The target is a bacterial lipocalin family protein.

Target sequence: MFAVVSFSACSDDDDKDASIVGTWRHTREVGYEIYNGDKHEFDSTCSEANHGLIFNEDGTGKDTFDGGADNFTYTVNGKTLKIKYDGDDGWAEITINELTNSSLVLYEHGEQEETTNYYTRK

Starting nanobody (VHH) binder, numbered sequentially along the chain: QLQLVESGGGLVQAGGSLRLSCTASGSSVRMGWFRQGPGKEREFVAVIKVPSDRTYYVDSVKGRFTISRDNAKNTLYLQMNSLKSEDTAVYYCAASKLLKPPKFYWGKGTRVTVSS

Computed backbone of the complex, before any changes:
Amino acid sequence: MFAVVSFSACSDDDDKDASIVGTWRHTREVGYEIYNGDKHEFDSTCSEANHGLIFNEDGTGKDTFDGGADNFTYTVNGKTLKIKYDGDDGWAEITINELTNSSLVLYEHGEQEETTNYYTRK
Amino acid sequence: QLQLVESGGGLVQAGGSLRLSCTASGSSVRMGWFRQGPGKEREFVAVIKVPSDRTYYVDSVKGRFTISRDNAKNTLYLQMNSLKSEDTAVYYCAASKLLKPPKFYWGKGTRVTVSS
């Protein structure tokens, strides 16, 4: 029987130098939410082609959706992504769980919810 | 800044129906309805997650209220059927761009009065 390990080793390219700059399509969200004291777990595939994130080299970006986009500015420091939407009072902090040339995984957590969002590079 | 504008409130007799609308100026990861009755604290009514359209309701409105949205119009709806006097409240549209602070964005509210 051939070893699966050799395929895993071939797919273990070091992408730790990958840039967040580019256009990313939202593909999946997973986590939980608490409403009215009840915990609701979810794991949903996102099929809308126009939903995603654009990060520009100049520190600007777009949160895209059907019918438009919201502009933001951002910084990245290690695994911390900070985003400030135009018109907002402050910055949101988001954890970068994974950034490769093809994959972006963003994690958010509050007292009553936790969400991991998955993106693929367009 | 995300702006939310509600409409559709009014006076209705018990057993009647109303449809509330909320137009959003931008994207969000969840949108919902809260309400504040006379002398009461603001309470959760319903929420819809974007883009998956998962919905959650407070028990008192399950089977009577339906939350939905129209992506093309960036508009959130609350269809309220079988209205009761205890549904009398100011209804607020709310949205969040991210799950964790800094904030929910809130509309200014639309009044619903259910007469018996």

None of these binders has been made or tested, so every structure and binding outcome is a computed prediction.

## Design 1: G26->N

Binder G26 becomes asparagine. The starting sequence, our first baseline, has no reliable placement on the target, so the glycine has no assignable contacts. The likely effect of G26->N is that binding gets neither stronger nor weaker. The placement stays uncertain, leaving nothing structural to interpret, and the baseline keeps G26.

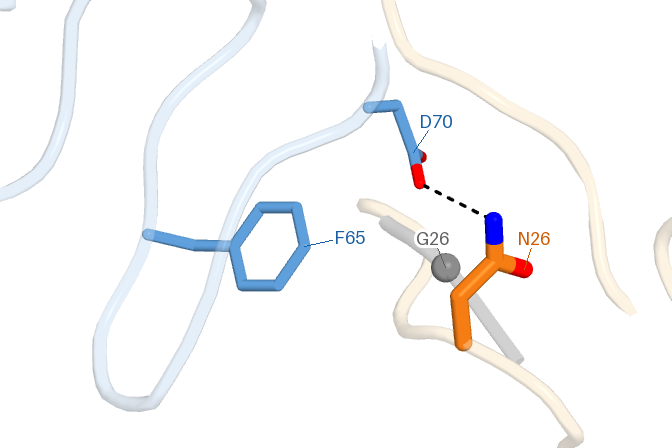
G26->N near target F65 and D70, with the old side chain in gray, the new one in orange and target residues in blue. Throughout, dashed lines are the polar contacts of just the one model drawn; some don't hold up in repeat predictions, and the text doesn't count them.

## Design 2: K97->R

Binder K97, also without assignable contacts, becomes arginine. K97->R yields a binder that is predicted to grip the target more firmly than the baseline does. The complex now takes a defined shape, with R97 forming salt bridges to target D70 and D88 and resting against Y85. Both residues are positive, so the benefit probably comes from arginine's longer reach and its broad guanidinium group, which pairs well with carboxylates. This design becomes the baseline.

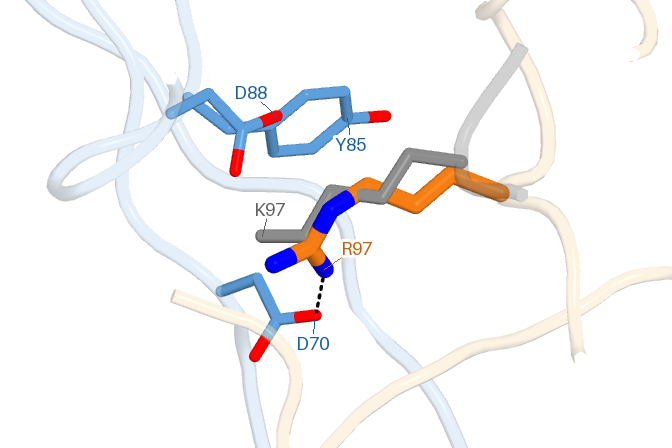
K97->R with target D70, Y85 and D88.

## Design 3: Y105->K

Binder Y105, which lies against target D88 and hydrogen-bonds to it, becomes lysine. The change makes no appreciable difference to predicted complex formation. K105 finds no lasting partner, and contacts also drop out between binder L98 and target D63, the binder K100 backbone and target E108, and binder P102 and target E113. The contacts do not explain why these losses cost so little. Y105 stays.

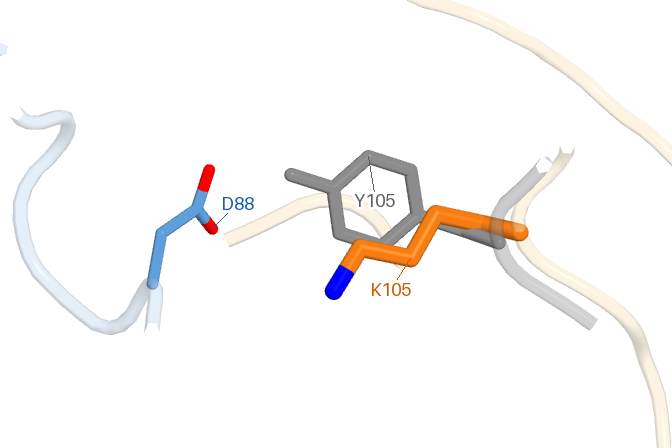
Y105->K beside target D88.

## Design 4: R97->N

Asparagine replaces binder R97, the partner of target D70, D88 and Y85. R97->N likely makes this a far looser binder than the baseline. No dependable bound arrangement remains. A short, neutral amide presumably cannot stand in for arginine among these aspartates, and the comparison with lysine suggests that shape matters along with charge. R97 stays.

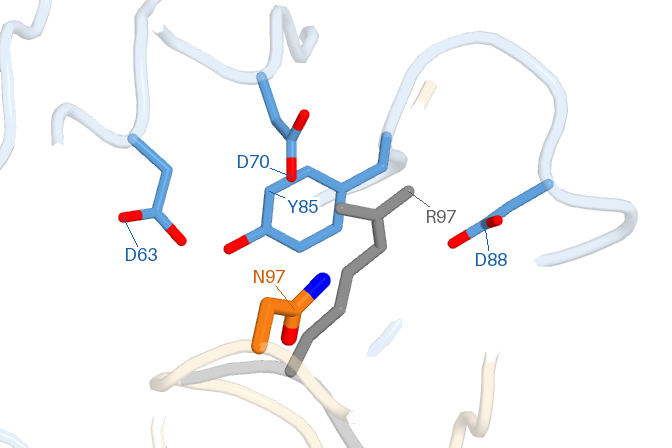
R97->N with target D63, D70, Y85 and D88.

## Design 5: S27->D

Binder S27 changes to aspartate. The serine hydrogen-bonds to target D63 and D70 and touches F65, while its backbone also bonds to D70. The predicted outcome for binding is a steep decline. The binder no longer settles into a clear position, most likely because the new carboxylate is repelled by the target's aspartates. The change is dropped.

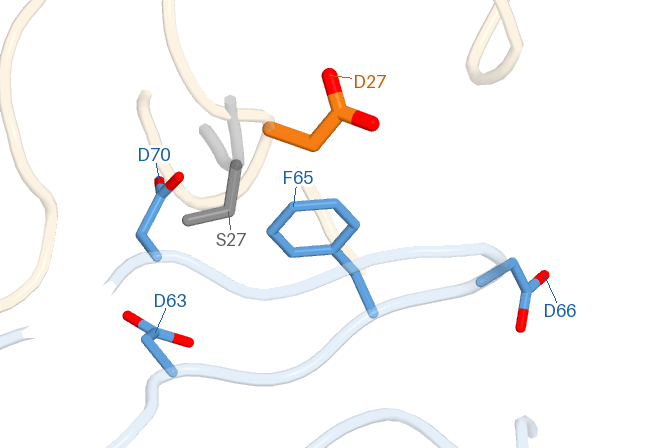
S27->D among target D63, F65, D66 and D70.

## Design 6: S27->Y

The same binder serine, bonded to target D63 and D70 beside F65, becomes tyrosine. The likely effect is that binding stays about as strong as the baseline's. Y27 gives up the hydrogen bonds and keeps the contact with target F65. Aromatic packing may compensate, which suggests that aspartate's problem here is its charge more than the loss of serine. The baseline keeps S27.

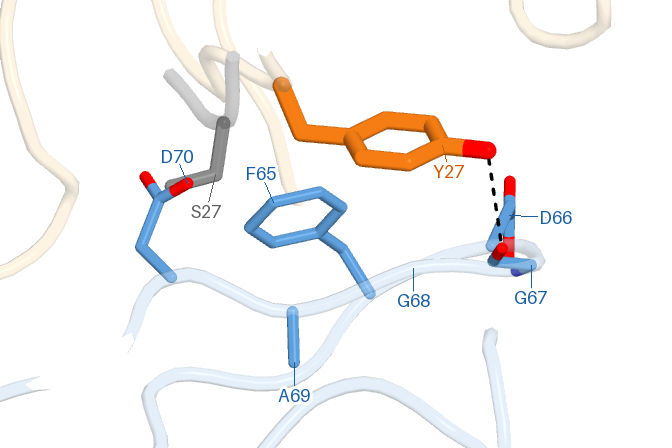
S27->Y with target F65 through D70, the old binder laid onto the new pose.

## Design 7: L99->K

Binder L99, nestled against target L53, I83 and I94, becomes lysine. L99->K yields a binder that is expected to hold the target less firmly than the baseline does. Its position on the target becomes uncertain. The probable reason is that these hydrophobic side chains offer a charged amine nothing in return for the water it must shed. L99 stays.

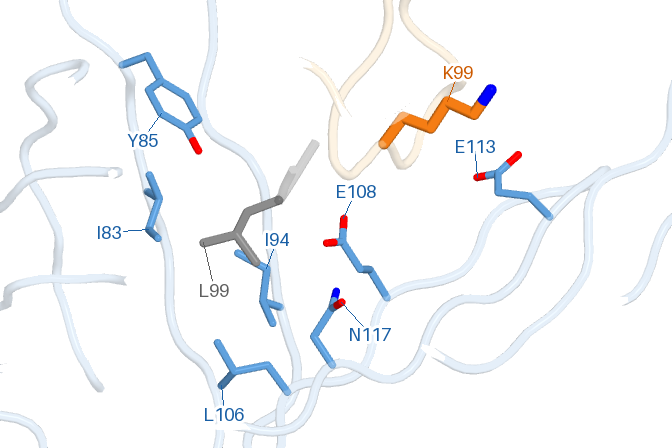
L99->K laid onto the earlier design's pose, with target residues including I83, Y85, I94 and L106.

## Design 8: K49->L

Leucine replaces binder K49, which forms salt bridges with target E29 and E33 and lies along E33. The computed consequence for complex formation is a loss. The variant cannot be placed with confidence. Leucine has no charge to offer the glutamates, so it plausibly removes an electrostatic anchor. The baseline keeps K49.

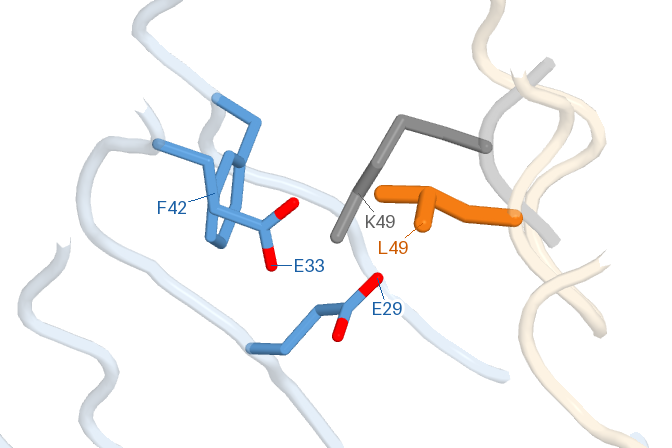
K49->L with target E29, E33 and F42.

## Design 9: P101->S

Binder P101, which only grazes target A92, E108 and E113, becomes serine. P101->S likely makes the binder neither tighter nor looser than the baseline. S101 sits against target A92, and binder K103 takes over from P102 in touching target E113. The loop appears able to trade light contacts at little cost. The change is not carried forward.

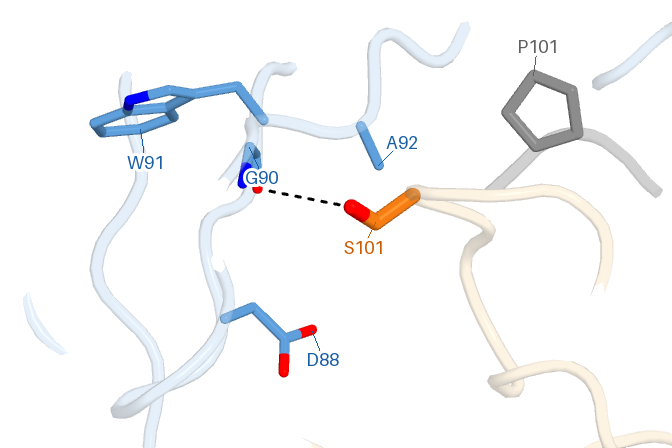
P101->S with target D88, G90, W91 and A92, the old binder laid onto the new pose.

## Design 10: V47->A

Binder V47, a framework residue resting on target Y35, is trimmed to alanine. The modelled outcome for binding is a large decline. The complex loses its defined arrangement. Alanine is probably too short to meet the tyrosine ring, implying that this small hydrophobic contact matters a great deal. V47 stays.

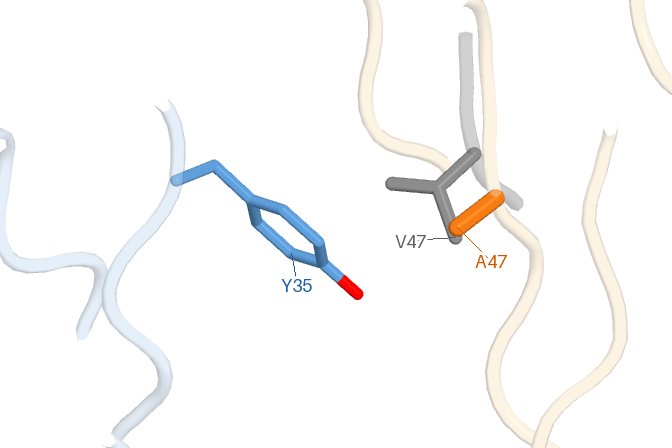
V47->A beside target Y35.

## Design 11: P51->L

Binder P51, which has no consistent contact with the target, becomes leucine. The likely effect is that binding gets much stronger. L51 fits against target E29 and C46. Elsewhere, binder R30 gains a hydrogen bond to target Y35, and binder L99 adds contact with target F72 and a backbone hydrogen bond to Y85. In exchange, binder R97 loses its salt bridge to target D88, binder L98 leaves target D63, and the binder K100 backbone releases target E108.

Leucine seems to fill space that proline leaves empty, and a freer backbone may help the interface settle. This design becomes the baseline, carrying R97 and L51.

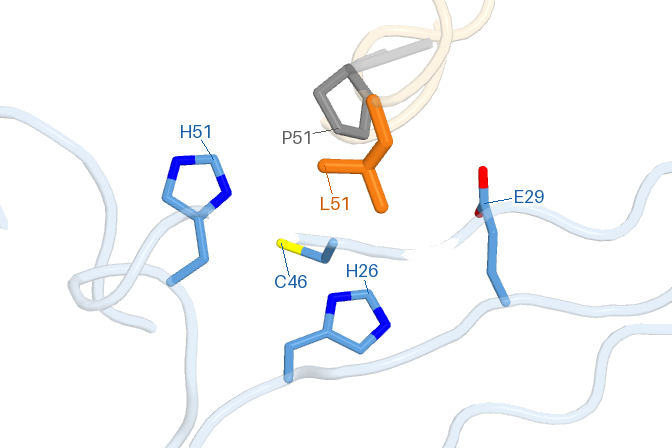
P51->L with target H26, E29, C46 and H51.

## Design 12: K49->E

Binder K49, paired with target E29 and E33 and now also touching F42, becomes glutamate. K49->E yields a binder that is predicted to grip far less firmly than the baseline. E49 keeps the F42 contact and hydrogen-bonds to target S44, but its salt bridges are gone and the binder shifts.

Binder R30 moves from target Y35 and E113 to E29 and F42, binder L51 loses target E29, and the binder F44 backbone bonds to target N36. Repulsion from the target's glutamates probably drives the rearrangement. K49 stays.

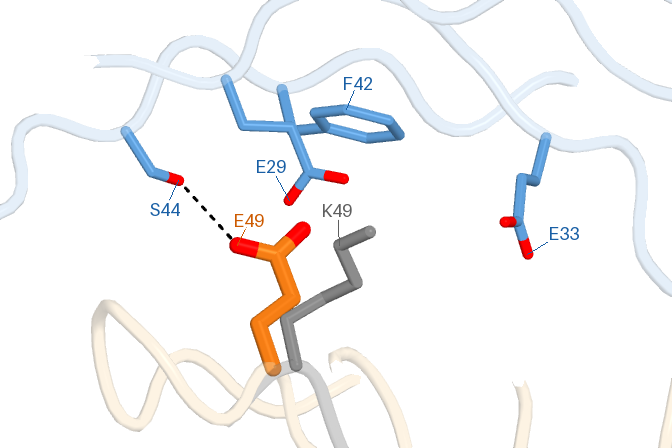
K49->E with target E29, E33, F42 and S44.

## Design 13: P102->E

Glutamate replaces binder P102, which leans on target E113. The predicted consequence for complex formation is a gain. E102 still touches E113, but its charge lies close to the like charges of target E108 and E113, and binder R30 loses its salt bridge to E113. These contacts do not explain the gain, though release of proline's backbone constraint is one possibility. This design becomes the baseline, adding E102 to R97 and L51.

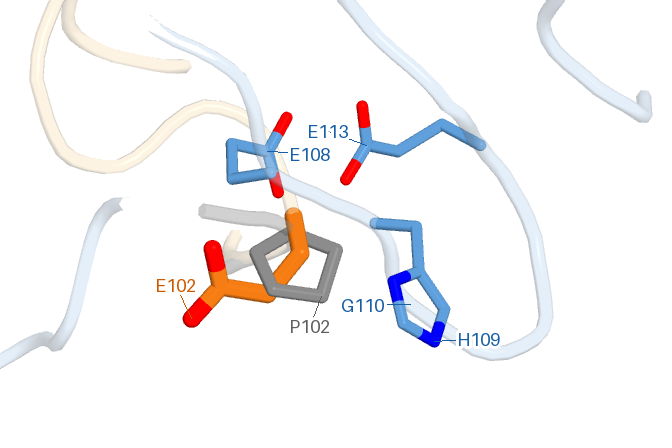
P102->E with target E108, H109, G110 and E113.

## Design 14: K49->L

Binder K49 becomes leucine, this time in a baseline with L51 and E102, where the lysine bridges to target E29 and E33 and touches F42. The change likely makes for a looser binder. L49 retains only the F42 contact. Binder R30 gains a salt bridge to target E29 but loses its bond to Y35, binder L98 reaches target H26, and binder E102 leaves target E113.

Taken together, the variants at 49 point to charge: removing it weakens predicted binding, and reversing it does more harm. K49 stays.

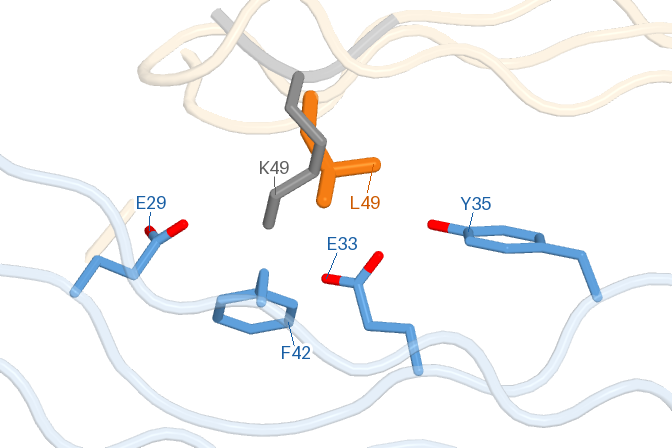
K49->L with target E29, E33, Y35 and F42.

## Design 15: R30->Q

Binder R30 changes to glutamine. The arginine lies against target E33, forms a salt bridge with it and hydrogen-bonds to Y35. The expected outcome for binding is a decline. Q30 hydrogen-bonds to the same residues, while binder Y56 loses contact with target Y35 and binder K100 gains a bond to the target G90 backbone. A neutral hydrogen bond is apparently a poor substitute for charge pairing at E33. The baseline keeps R30.

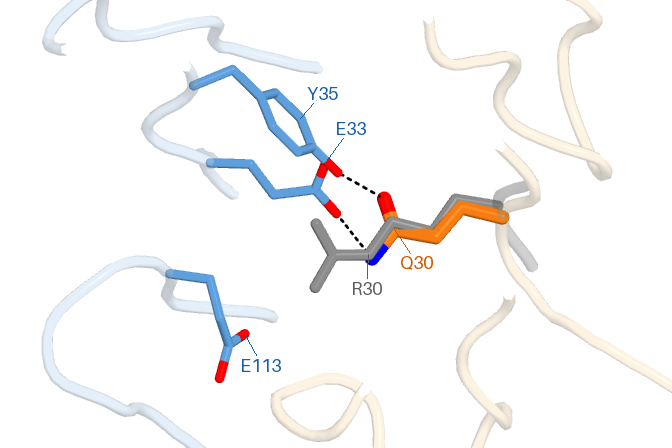
R30->Q with target E33, Y35 and E113.

## Design 16: L98->P

Binder L98, in contact with target L53, D63 and Y119, becomes proline. The likely effect is that binding gets neither stronger nor weaker. P98 touches only D63, and the backbone hydrogen bond between binder Q1 and target D86 disappears. Leucine's wider contacts may therefore contribute little here, or proline may offset their loss by stiffening the loop. L98 stays.

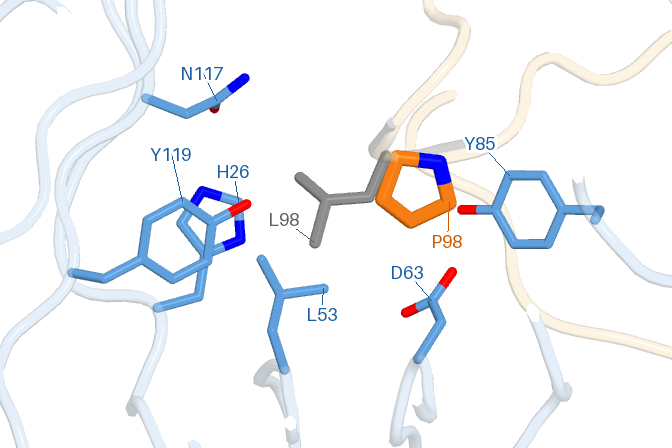
L98->P with target H26, L53, D63, Y85, N117 and Y119.

## Design 17: K100->R

Binder K100, which rests on target Y85 and A92 and forms a salt bridge with D88, becomes arginine. K100->R yields a binder that is predicted to grip about as firmly as the baseline. R100 lies against target I83, Y85 and A92 without the salt bridge, so added packing may balance the lost charge pair. The baseline keeps K100.

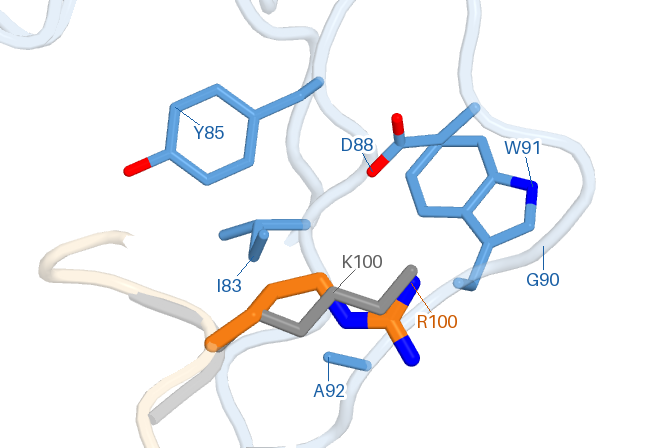
K100->R with target I83, Y85, D88, G90, W91 and A92.

## The best design

Design 13 ranks highest, combining K97->R, P51->L and P102->E. It is predicted to bind far better than the starting sequence, and its interface is modelled with confidence.

Final sequence: QLQLVESGGGLVQAGGSLRLSCTASGSSVRMGWFRQGPGKEREFVAVIKVLSDRTYYVDSVKGRFTISRDNAKNTLYLQMNSLKSEDTAVYYCAASRLLKPEKFYWGKGTRVTVSS

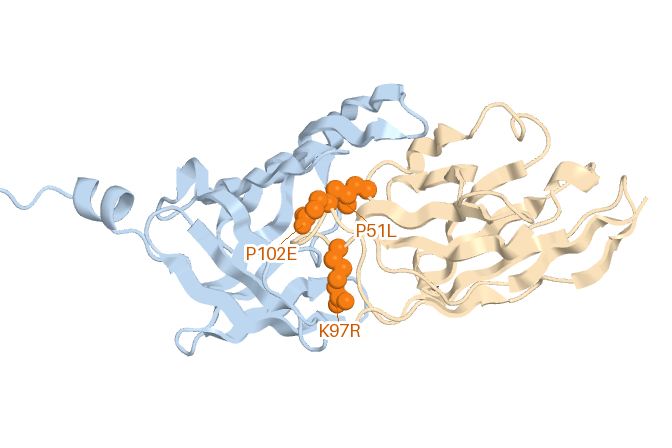
The whole final complex, with the target in pale blue, the binder in pale orange and side chains that differ from the start as orange spheres.

## What this target wants

The predictions favor positive side chains facing the target's acidic patches: binder R97 at target D70, binder K49 at target E29 and E33, and binder R30 at target E33. They also favor hydrophobic side chains large enough to reach their partners: binder V47 on target Y35, binder L51 against target E29 and C46, and binder L99 among target L53, F72, I83, Y85 and I94. Glutamate is preferred to proline at binder position 102, for reasons the contacts leave open.

The changes tried at binder positions 98, 100, 101 and 105 make little predicted difference, and position 27 accepts serine or tyrosine. The predictions argue against negative charge at 27 or 49, neutral replacements at 30, 49 or 97, lysine in the hydrophobic site at 99, and a smaller side chain at 47.